# A Binder for the Helical Face of a Bacterial Reductase-Like Domain

## The surface being covered

Let's begin with the surface itself. The binder was modelled against one face of a bacterial NADPH-dependent FMN reductase-like domain-containing protein. A helix runs across the middle of that face, loops frame it, and oily and charged side chains sit close together. The binder is a small protein of 86 residues. Every gain, loss or tie described here was computed, not measured, and so were the structures.

Target sequence: MSLPKIGIVIGSTREGRFGDKVADWIHGLASQRSDLEFEIVDLRDYPLPLYDEPVPPIYQPATHEVAQRLSARMAGLDGYIFITAEYNHAPTGAIKNAIDYLFPELGRKPAAFVGYGGVGGARAVEQLRLILVELRVAPLRDAVHIGLAELLGIREGKTFSDYEYLSRSAETMLDELAWWVRTLREGRNNQ

Starting binder sequence: GDEEKAAVLAVMRAFGMDYDPELDDDDDDDDDDFSEDVQNRRMFKYLLEMFRRLKEASGGKATAGDLQRELQREQAAEIKEVYREQ

Predicted complex (target, then binder):
Amino acid sequence: MSLPKIGIVIGSTREGRFGDKVADWIHGLASQRSDLEFEIVDLRDYPLPLYDEPVPPIYQPATHEVAQRLSARMAGLDGYIFITAEYNHAPTGAIKNAIDYLFPELGRKPAAFVGYGGVGGARAVEQLRLILVELRVAPLRDAVHIGLAELLGIREGKTFSDYEYLSRSAETMLDELAWWVRTLREGRNNQ
Amino acid sequence: GDEEKAAVLAVMRAFGMDYDPELDDDDDDDDDDFSEDVQNRRMFKYLLEMFRRLKEASGGKATAGDLQRELQREQAAEIKEVYREQ
């Protein structure tokens, strides 16, 4: 049986986004593991219109080719790490809009979270957990929160490795994700 | 020293970050919930380091006001990626 595949979703699309650095760091740590495979899902590659489908995704595949590409990409993954900025107390509009096109692709799969912002993206991550429960996703407890001190330090030339507590949080998150993704994939295969 | 810590705490208070290092146990809770106390502890350490760099660059003359202006400048540079909680 192939290793479980995890999508590392870059949830912001703005010019100069910090999400690039977060994704490179998480992918770098994750690629050292031998129990999971990881791939980047960059929402910049999926320029979705604001959700406008006439029928909800639970009943009908999306009509836009870009939404169909995202659907196929997400369906082929066994679990997710969502990287989100906190925009106005919430996840990015890009993540929310992408999720609005999805339903059967995500069900009974785990999702972990990496939030960043002035309060570590904590509110964005909490809202995203609630959103994903609606889609039958298992949102995980262990997360990474990159706060203002780390953001400023990295802008000034520090690296993520200068913040050992971030690496510990990431390894705890990845260990939990590995257990959940294996367990849930077995569960889906036994139905 | 204590003077540096007091200056950093005054700046933190000016930015709405309420923190008491004498009440904070900074052992081993980094893998727990991300809390306001954890955030403020990390910012306190960052600002102490920044203030010490400012003092070295100024021959020991940097003030809490200099630290406050430097933090404001850094936050303005990050404004599009980091939203401040209001």
């Amino acid at each position: 049986m192939s290793l479980p595949k995890i999508g590392i979703v870059i949830g912001s699309t703005r010019e100069g986004r910090f999400g690039d650095k977060v994704a490179d760091w998480i992918h770098g740590l994750a690629s050292q593991r031998s129990d999971l495979e990881f791939e980047i899902v960059d929402l910049r590659d999926y320029p979705l219109p604001l959700y406008d489908e006439p029928v909800p995704p639970i009943y009908q595949p999306a009509t836009h080719e870009v939404a169909q590409r995202l659907s196929a990409r997400m369906a082929g993954l066994d679990g997710y790490i969502f990287i989100t900025a906190e925009y106005n107390h919430a996840p990015t509009g890009a993540i929310k809009n992408a999720i609005d096109y999805l339903f059967p692709e995500l069900g009974r799969k785990p999702a972990a979270f990496v939030g960043y912002g002035g309060v570590g993206g904590a509110r964005a991550v909490e809202q995203l957990r609630l959103i994903l429960v609606e889609l039958r996703v298992a949102p995980l407890r262990d997360a990474v929160h990159i706060g203002l001190a780390e953001l400023l330090g990295i802008r000034e030339g520090k690296t993520f490795s200068d913040y050992e507590y971030l690496s510990r949080s990431a390894e705890t998150m990845l260990d939990e994700l590995a257990w959940w993704v294996r367990t849930l994939r077995e569960g889906r295969n036994n139905q | 020293g204590d003077e540096e810590k007091a200056a950093v705490l005054a700046v933190m208070r000016a930015f709405g970050m309420d923190y008491d290092p004498e009440l904070d146990d900074d052992d081993d809770d980094d893998d727990d919930d991300f809390s306001e106390d954890v955030q403020n502890r990390r910012m306190f350490k960052y600002l102490l380091e920044m203030f010490r760099r400012l003092k070295e660059a100024s021959g020991g003359k940097a003030t809490a006001g200099d630290l406050q202006r430097e933090l404001q400048r850094e936050q303005a540079a990050e404004i599009k990626e980091v939203y401040r909680e209001q």

On the target's central helix, Leu148, Ala149, Leu151 and Leu152 offer grease, while Glu150, Arg155 and Glu156 offer charge. Around it lie Arg14, Gly16 and Phe18 on one side, Val119, Gly120 and His145 on another, and Tyr163 and Tyr165 beyond. The starting binder had no dependable predicted placement on this face. At each step, substitutions were made in the parent sequence, meaning the best design so far.

## The third helix and the acidic loop

Judged against the parent sequence, Arg53Gln/Glu78Arg/Tyr83Leu/Gln86Val was predicted to confer diminished binding to the target. Position 53 is on the binder's second helix, 78 and 83 are on its third, and 86 is in the tail. Neither parent nor variant had a trustworthy pose, so contacts could not explain the drop, and no single substitution could be blamed. The parent sequence stayed as it was.

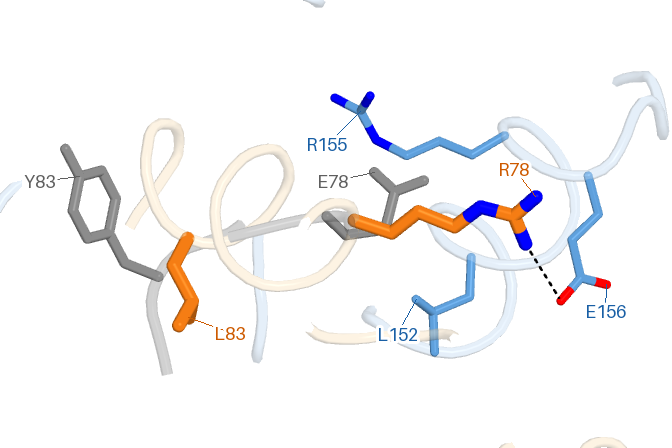
Close-up of Glu78Arg and Tyr83Leu, with the old binder laid onto the new pose: old side chains gray, new ones orange, and target residues Leu152, Arg155 and Glu156 blue. Dashes in these pictures mark polar contacts in a single prediction; a bond that most other predictions lack is treated as absent in the text.

Consider Asp31Thr, which was predicted to leave binding about as it was. This substitution, in the binder's acidic loop, traded a negative charge for a small neutral side chain. Again there was no reliable pose on either side of the comparison, so the contacts were silent. Asp31 was kept.

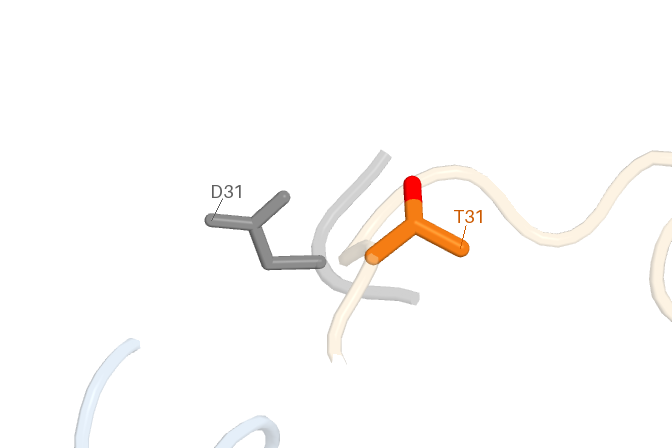
Close-up of Asp31Thr, with no target residue close enough to be drawn.

Relative to the parent sequence, Glu74Arg/Ile79Met was predicted to make the interaction with the target stronger. Both positions are on the third helix. The new Arg74 packed against the target's Glu156 and formed a salt bridge with it, while Met79 made no steady contact. Opposite charges attract, which may be why arginine suited this spot, though the two substitutions arrived together. Both were carried forward.

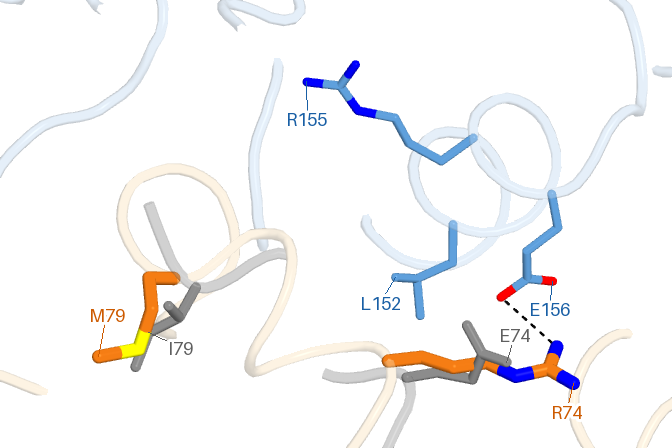
Close-up of Glu74Arg and Ile79Met, with target residues Leu152, Arg155 and Glu156.

## Around Glu156: binder positions 46 and 74

For the binder carrying Tyr46Gln, the predicted association with the target was strongly disfavored relative to the parent sequence. Tyr46, on the second helix, had packed against the target's Ala149, Leu152 and Glu156 and hydrogen-bonded to Glu156. With glutamine there, the model no longer found a dependable pose. Losing the tyrosine's contacts may have cost this parent its anchor. Tyr46 stayed.

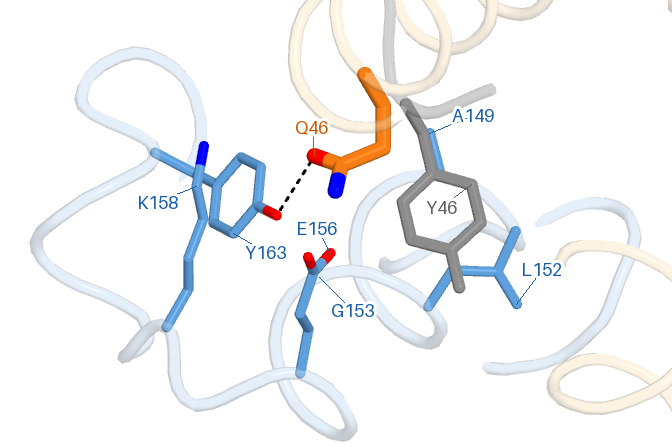
Close-up of Tyr46Gln, with target residues Ala149, Leu152, Gly153, Glu156, Lys158 and Tyr163.

Judged against the parent sequence, Arg74Glu was predicted to confer diminished binding to the target. This substitution isolated position 74. Arg74 had held Glu156 through a salt bridge; Glu74 paired with the target's Arg155 instead, but sat near Glu156 with the same charge. Elsewhere, Arg53 gained a salt bridge with Glu156, the backbone of Glu81 a hydrogen bond to Arg14, and Val82 packing on Tyr116, while Tyr46 lost Ala149. Repulsion from Glu156 is a plausible reason those gains did not compensate. Arg74 was retained.

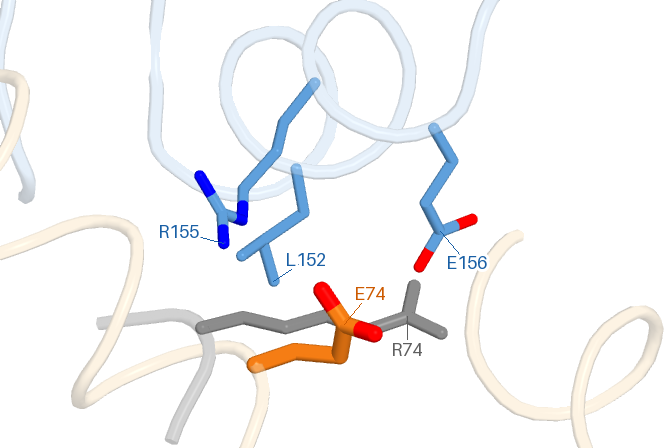
Close-up of Arg74Glu, with target residues Leu152, Arg155 and Glu156.

Consider Asp31Trp/Tyr46Met, which was predicted to worsen binding. In the parent, Asp31 packed against the target's Tyr165, and Tyr46 had its contacts with Ala149, Leu152 and Glu156. The variant had no reliable pose to show what replaced them. Methionine cannot make the side-chain hydrogen bond that tyrosine made to Glu156, which may have hurt, but the tryptophan changed at the same time. Neither substitution was kept.

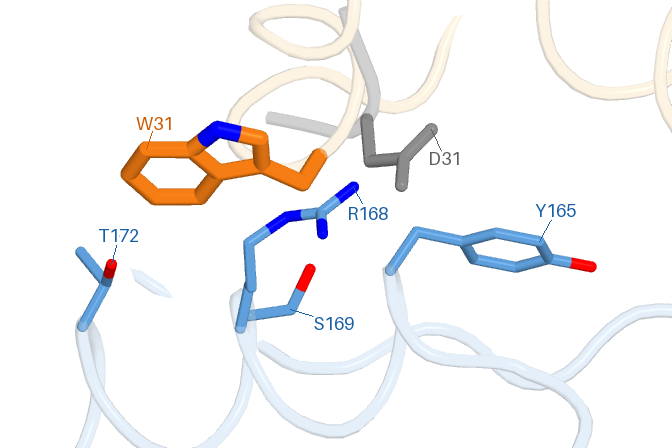
Close-up of Asp31Trp, with target residues Tyr165, Arg168, Ser169 and Thr172.

Relative to the parent sequence, Tyr46Trp/Glu81Thr was predicted to make the interaction with the target far weaker. Two contact sites were disturbed at once: Tyr46 on the central helix, and Glu81 on the third helix, which had packed against the target's Arg14 and formed a salt bridge with it. No dependable pose remained. Threonine carries no charge to pair with Arg14, a possible part of the loss, but the pair of substitutions cannot be untangled. The parent sequence was unchanged.

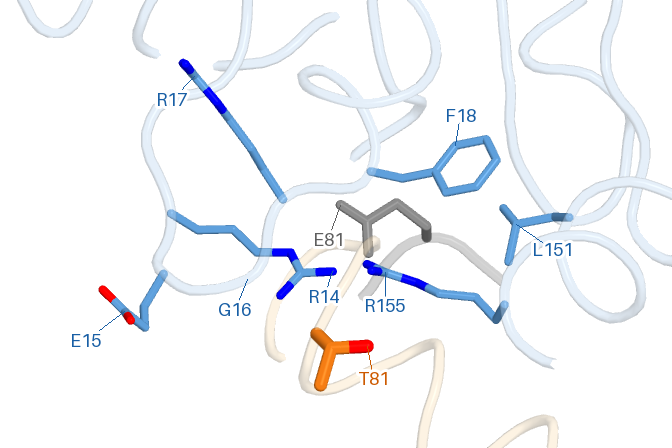
Close-up of Glu81Thr, with the variant laid onto the earlier design's pose and target residues Arg14, Glu15, Gly16, Arg17, Phe18, Leu151 and Arg155.

For the binder carrying Tyr46Pro, the predicted association with the target was strongly disfavored relative to the parent sequence. This was a single substitution in the second helix, and it left no reliable pose in place of tyrosine's contacts with Ala149, Leu152 and Glu156. Proline fits poorly inside a helix, so the helix itself may have suffered along with those contacts. Tyr46 stayed once more.

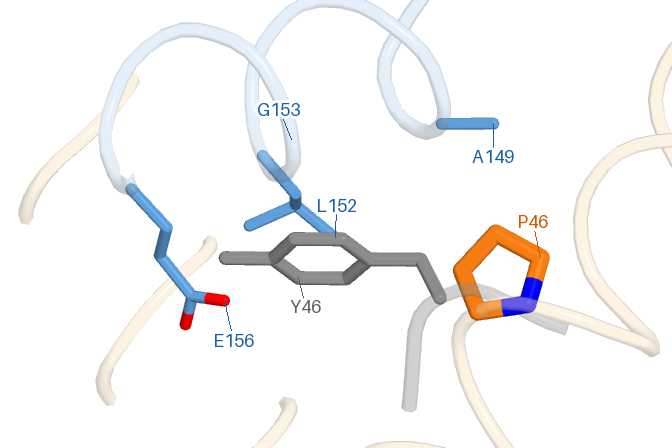
Close-up of Tyr46Pro, with target residues Ala149, Leu152, Gly153 and Glu156.

## Position 78 and the leucines of the central helix

Judged against the parent sequence, Glu78Leu was predicted to confer improved binding to the target. On the third helix, Glu78 had packed against the target's Leu151 and Arg155 and formed a salt bridge with Arg155. Leu78 gave up that bridge but packed against Leu151, Leu152 and Arg155. The backbone of Val82 also gained a hydrogen bond to Arg14, while Tyr46 lost Ala149 and Glu81 lost its salt bridge with Arg14. An oily side chain probably suited the leucines better than a charged one. Leu78 joined the parent sequence.

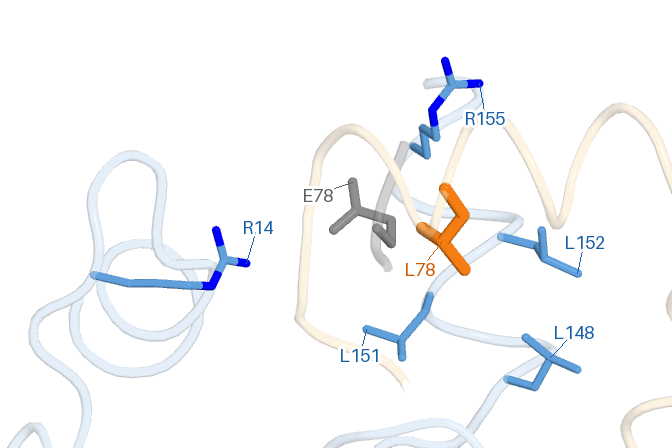
Close-up of Glu78Leu, with target residues Arg14, Leu148, Leu151, Leu152 and Arg155.

## Position 42 and the Tyr165 edge

Consider Asp29Arg/Arg42Phe, which was predicted to worsen binding by a large margin. Asp29, in the loop, had only grazed the target's Arg168, and Arg29 made no steady contact. Arg42, on the second helix, had packed against Tyr165; Phe42 kept that and added Glu150, while Val38 also reached Tyr165. On paper the contacts grew, so they do not explain the fall. Neither substitution went forward.

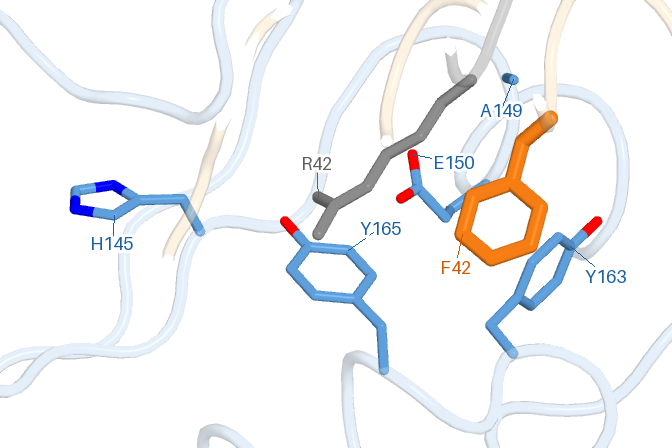
Close-up of Arg42Phe, with target residues His145, Ala149, Glu150, Tyr163 and Tyr165.

Relative to the parent sequence, Arg42Lys was predicted to make the interaction with the target weaker. Here position 42 changed alone, and positive charge was preserved. Lys42 still packed on Tyr165 and even formed a salt bridge with Glu150. Asp32 gained packing on Ser169, but Gln75 lost Leu148, and the binder's Arg84 packed against the target's Arg14, bringing like charges together. That crowding may have contributed, though the contacts give no clear verdict. Arg42 remained.

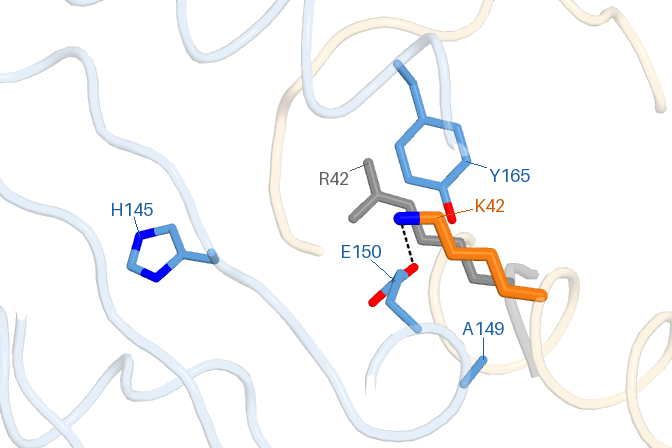
Close-up of Arg42Lys, with target residues His145, Ala149, Glu150 and Tyr165.

## Across the second and third helices

For the binder carrying Gln39Phe/Tyr46Trp/Gln75Leu/Gln86His, the predicted association with the target was disfavored relative to the parent sequence. Phe39 widened its packing from the target's Val119 to Gly120, His145 and Gly147 as well, and Leu75 added Leu152 to Leu148. Trp46, however, kept only Leu152, losing tyrosine's packing and hydrogen bond at Glu156. His86 lost the tail's glancing contacts with Glu86, Asn88, His89 and Arg123 of the target. The pose shifted, and Met43 gained Leu152. The lost hold on Glu156 may have mattered, but four changes were mixed together. None was kept.

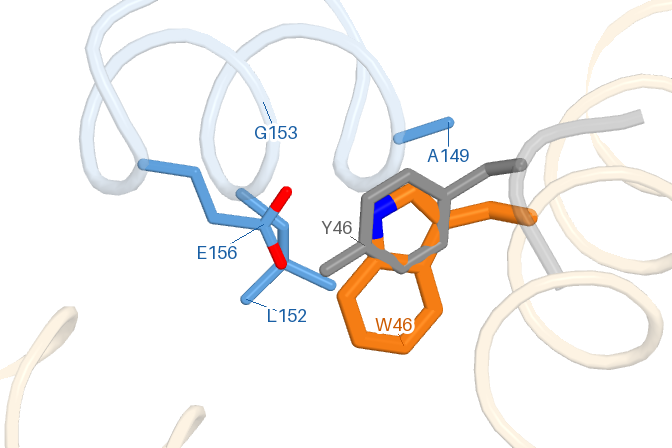
Close-up of Tyr46Trp, with target residues Ala149, Leu152, Gly153 and Glu156.

Judged against the parent sequence, Tyr46Gln/Asp66Glu/Arg84Gly was predicted to confer improved binding to the target. Notice the contrast: the same glutamine had fared far worse alone, in an earlier parent that still had Glu78. Now Gln46 packed on Ala149 and Leu152 and hydrogen-bonded to Tyr163, giving up Glu156. The pose shifted, bringing Leu47 onto Leu152 and Met50 onto Leu152 and Glu156, while Gln75 lost Leu148. Position 66 made no steady contact either way, and position 84 traded faint touches on Glu86, Tyr87 and Asn88 for one on Arg14. Glutamine's polar side chain may have suited the shifted pose, but the gain belongs to the group. All three were carried forward.

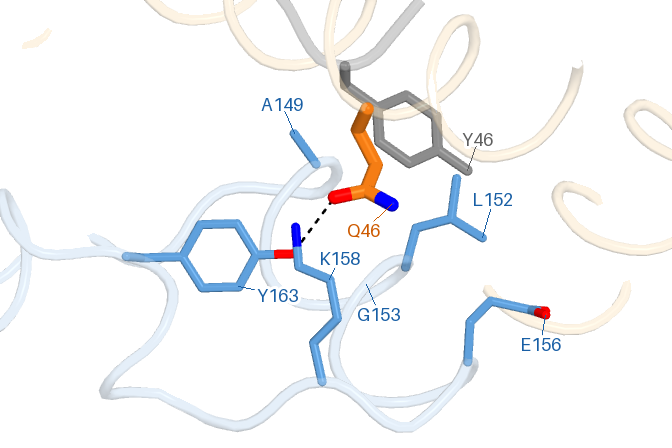
Close-up of Tyr46Gln, with target residues Ala149, Leu152, Gly153, Glu156, Lys158 and Tyr163.

Consider Glu49Pro/Leu78Glu/Lys80Trp, which was predicted to worsen binding severely. Glu49, on the second helix, had a salt bridge with the target's Lys158. Leu78 had packed on Leu148, Leu151, Leu152 and Arg155, and Lys80 had brushed Arg14. No reliable pose survived. A proline within the helix could be damaging by itself, but the loss of Leu78 came with it, so blame cannot be divided. The parent sequence stood.

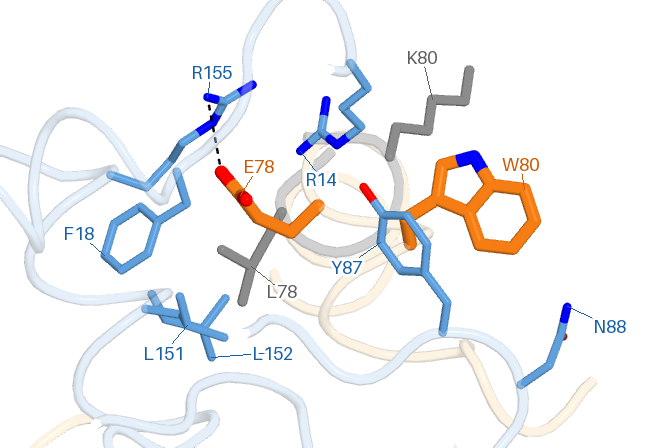
Close-up of Leu78Glu and Lys80Trp, with target residues Arg14, Phe18, Tyr87, Asn88, Leu151, Leu152 and Arg155.

## The loop at position 34 and its partners

Relative to the parent sequence, Phe34Gly/Arg42Asn/Met50Leu/Lys80Gln was predicted to make the interaction with the target much weaker. Phe34, in the loop before the second helix, had packed on Val119, Gly120 and His145; Arg42 on Tyr165; and Met50 on Leu152 and Glu156. Lys80 had only brushed Arg14. The variant had no dependable pose. Glycine has no side chain to replace phenylalanine's packing, one possible reason among four changes. None was adopted.

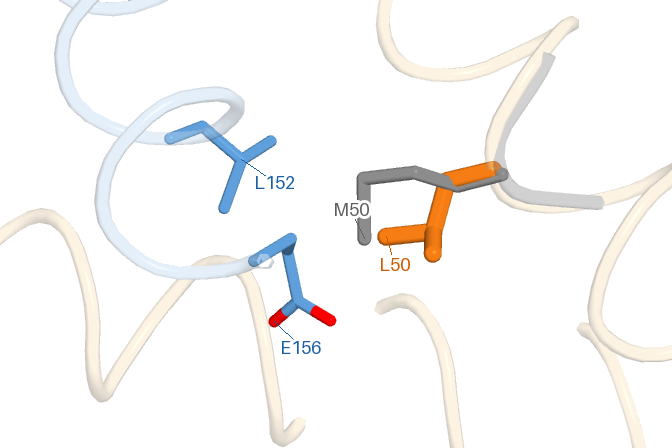
Close-up of Met50Leu, with the variant laid onto the earlier design's pose and target residues Leu152 and Glu156.

For the binder carrying Phe34Ser/Gln39Asn/Glu81Arg/Gly84Lys, the predicted association with the target was strongly disfavored relative to the parent sequence. The binder took a different pose. Ser34 merely grazed Arg141. Asn39 kept the side-chain hydrogen bond to the backbone of Val119 but packed on His145 instead of Val119. Glu81 had formed salt bridges with Lys21 and Arg155, plus a backbone hydrogen bond to Arg14; Arg81 turned up on Leu152 and Glu156, bridging to Glu156. Lys84 gained a backbone hydrogen bond to Arg14. A positive side chain at 81 would have been repelled by its old, positive partners, which may have helped displace the binder. The parent sequence was left alone.

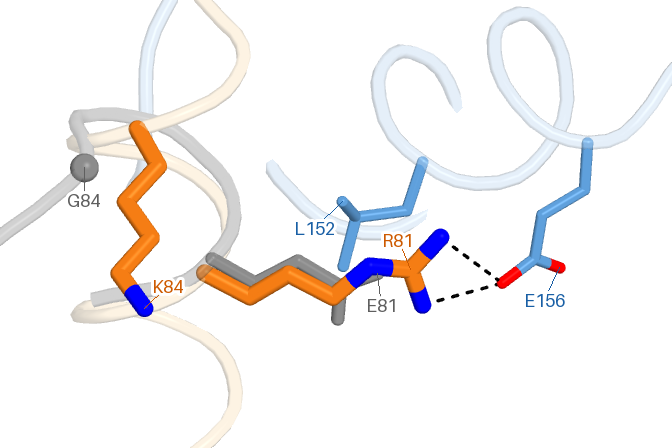
Close-up of Glu81Arg and Gly84Lys, with the old binder laid onto the new pose and target residues Leu152 and Glu156.

Judged against the parent sequence, Asp30Asn/Phe34Val/Leu48Arg/Met50Ile was predicted to confer improved binding to the target. Val34 left Val119 and Gly120, kept His145 and gained Ala122. Ile50 held the same partners as methionine, Leu152 and Glu156, and Glu49 added packing on Lys158. Positions 30 and 48 made no steady contact before or after. Valine and isoleucine kept both contact sites oily, which may have helped, but the contacts do not single out a cause. All four entered the parent sequence.

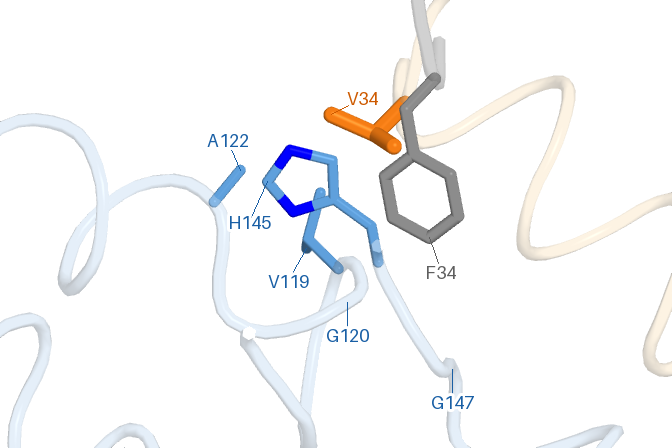
Close-up of Phe34Val, with target residues Val119, Gly120, Ala122, His145 and Gly147.

## The Arg14–Phe18 rim

Consider Asp26Ser/Gln72Met/Gln75Met/Glu81Gln, which was predicted to improve binding. Gln81 surrendered the salt bridge with Arg155 but hydrogen-bonded to that residue, and its side chain also reached the backbone of Gly16. Its packing on Phe18 and backbone hydrogen bond to Arg14 persisted. Leu78 and Val82 both gained packing on Phe18. Positions 26 and 72 had no steady contact, and position 75 merely touched Leu152 before and after. A neutral, polar side chain may have suited this mixed rim, though the four changes were not separated. All were carried forward.

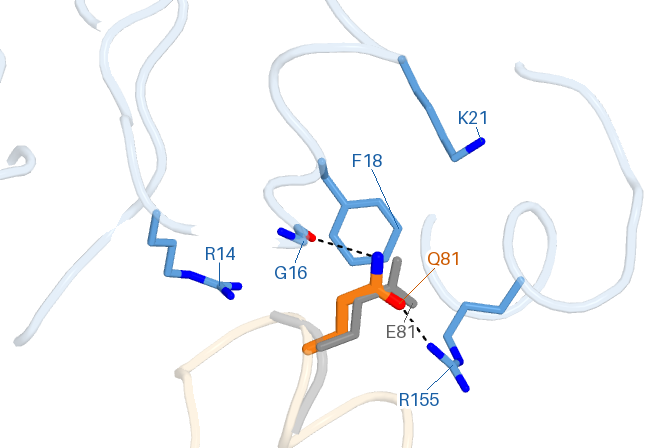
Close-up of Glu81Gln, with target residues Arg14, Gly16, Phe18, Lys21 and Arg155.

## The assembled interface

That sequence was the overall best, predicted to bind far better than the starting binder, with a confident modelled interface.

Final binder sequence: GDEEKAAVLAVMRAFGMDYDPELDDSDDDNDDDVSEDVQNRRMFKQLREIFRRLKEASGGKATAGELQRELMRRMAALMKQVYGEQ

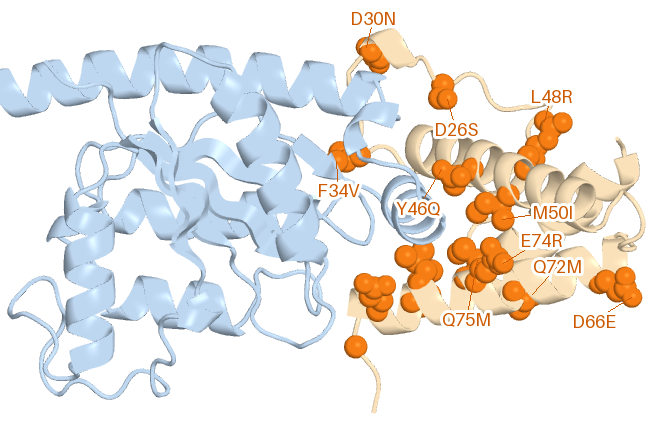
The whole final complex, target pale blue and binder pale orange, with side chains that differ from the start shown as orange spheres.

## What this target wants from a binder

The predictions favor a greasy center. Leucine at 78 has the clearest support: it improved on glutamate by itself, and a group that restored glutamate fared far worse. Met43, Leu47 and Ile50 add packing around Leu152 from the second helix.

Charge should then be placed by partner. Arginine at 74 faces Glu156, and reversing its charge alone was unfavorable. Glu49 pairs with Lys158. Arginine at 42 is favored beside Tyr165: lysine alone was worse, and phenylalanine and asparagine appeared only in losing groups.

Position 46 depends on its surroundings. Tyrosine served the early parent, while glutamine worked later, within a group and a shifted pose. Proline is best avoided there. At 34 the predictions lean toward an oily side chain, since glycine and serine came only with losing groups. At 81 they lean toward glutamine and away from arginine, again on grouped evidence.

The broader lesson is to match grease to the leucines and opposite charges to the rim, and to retest a substitution when its neighbors change. Whether any of these binders truly holds the target remains unknown.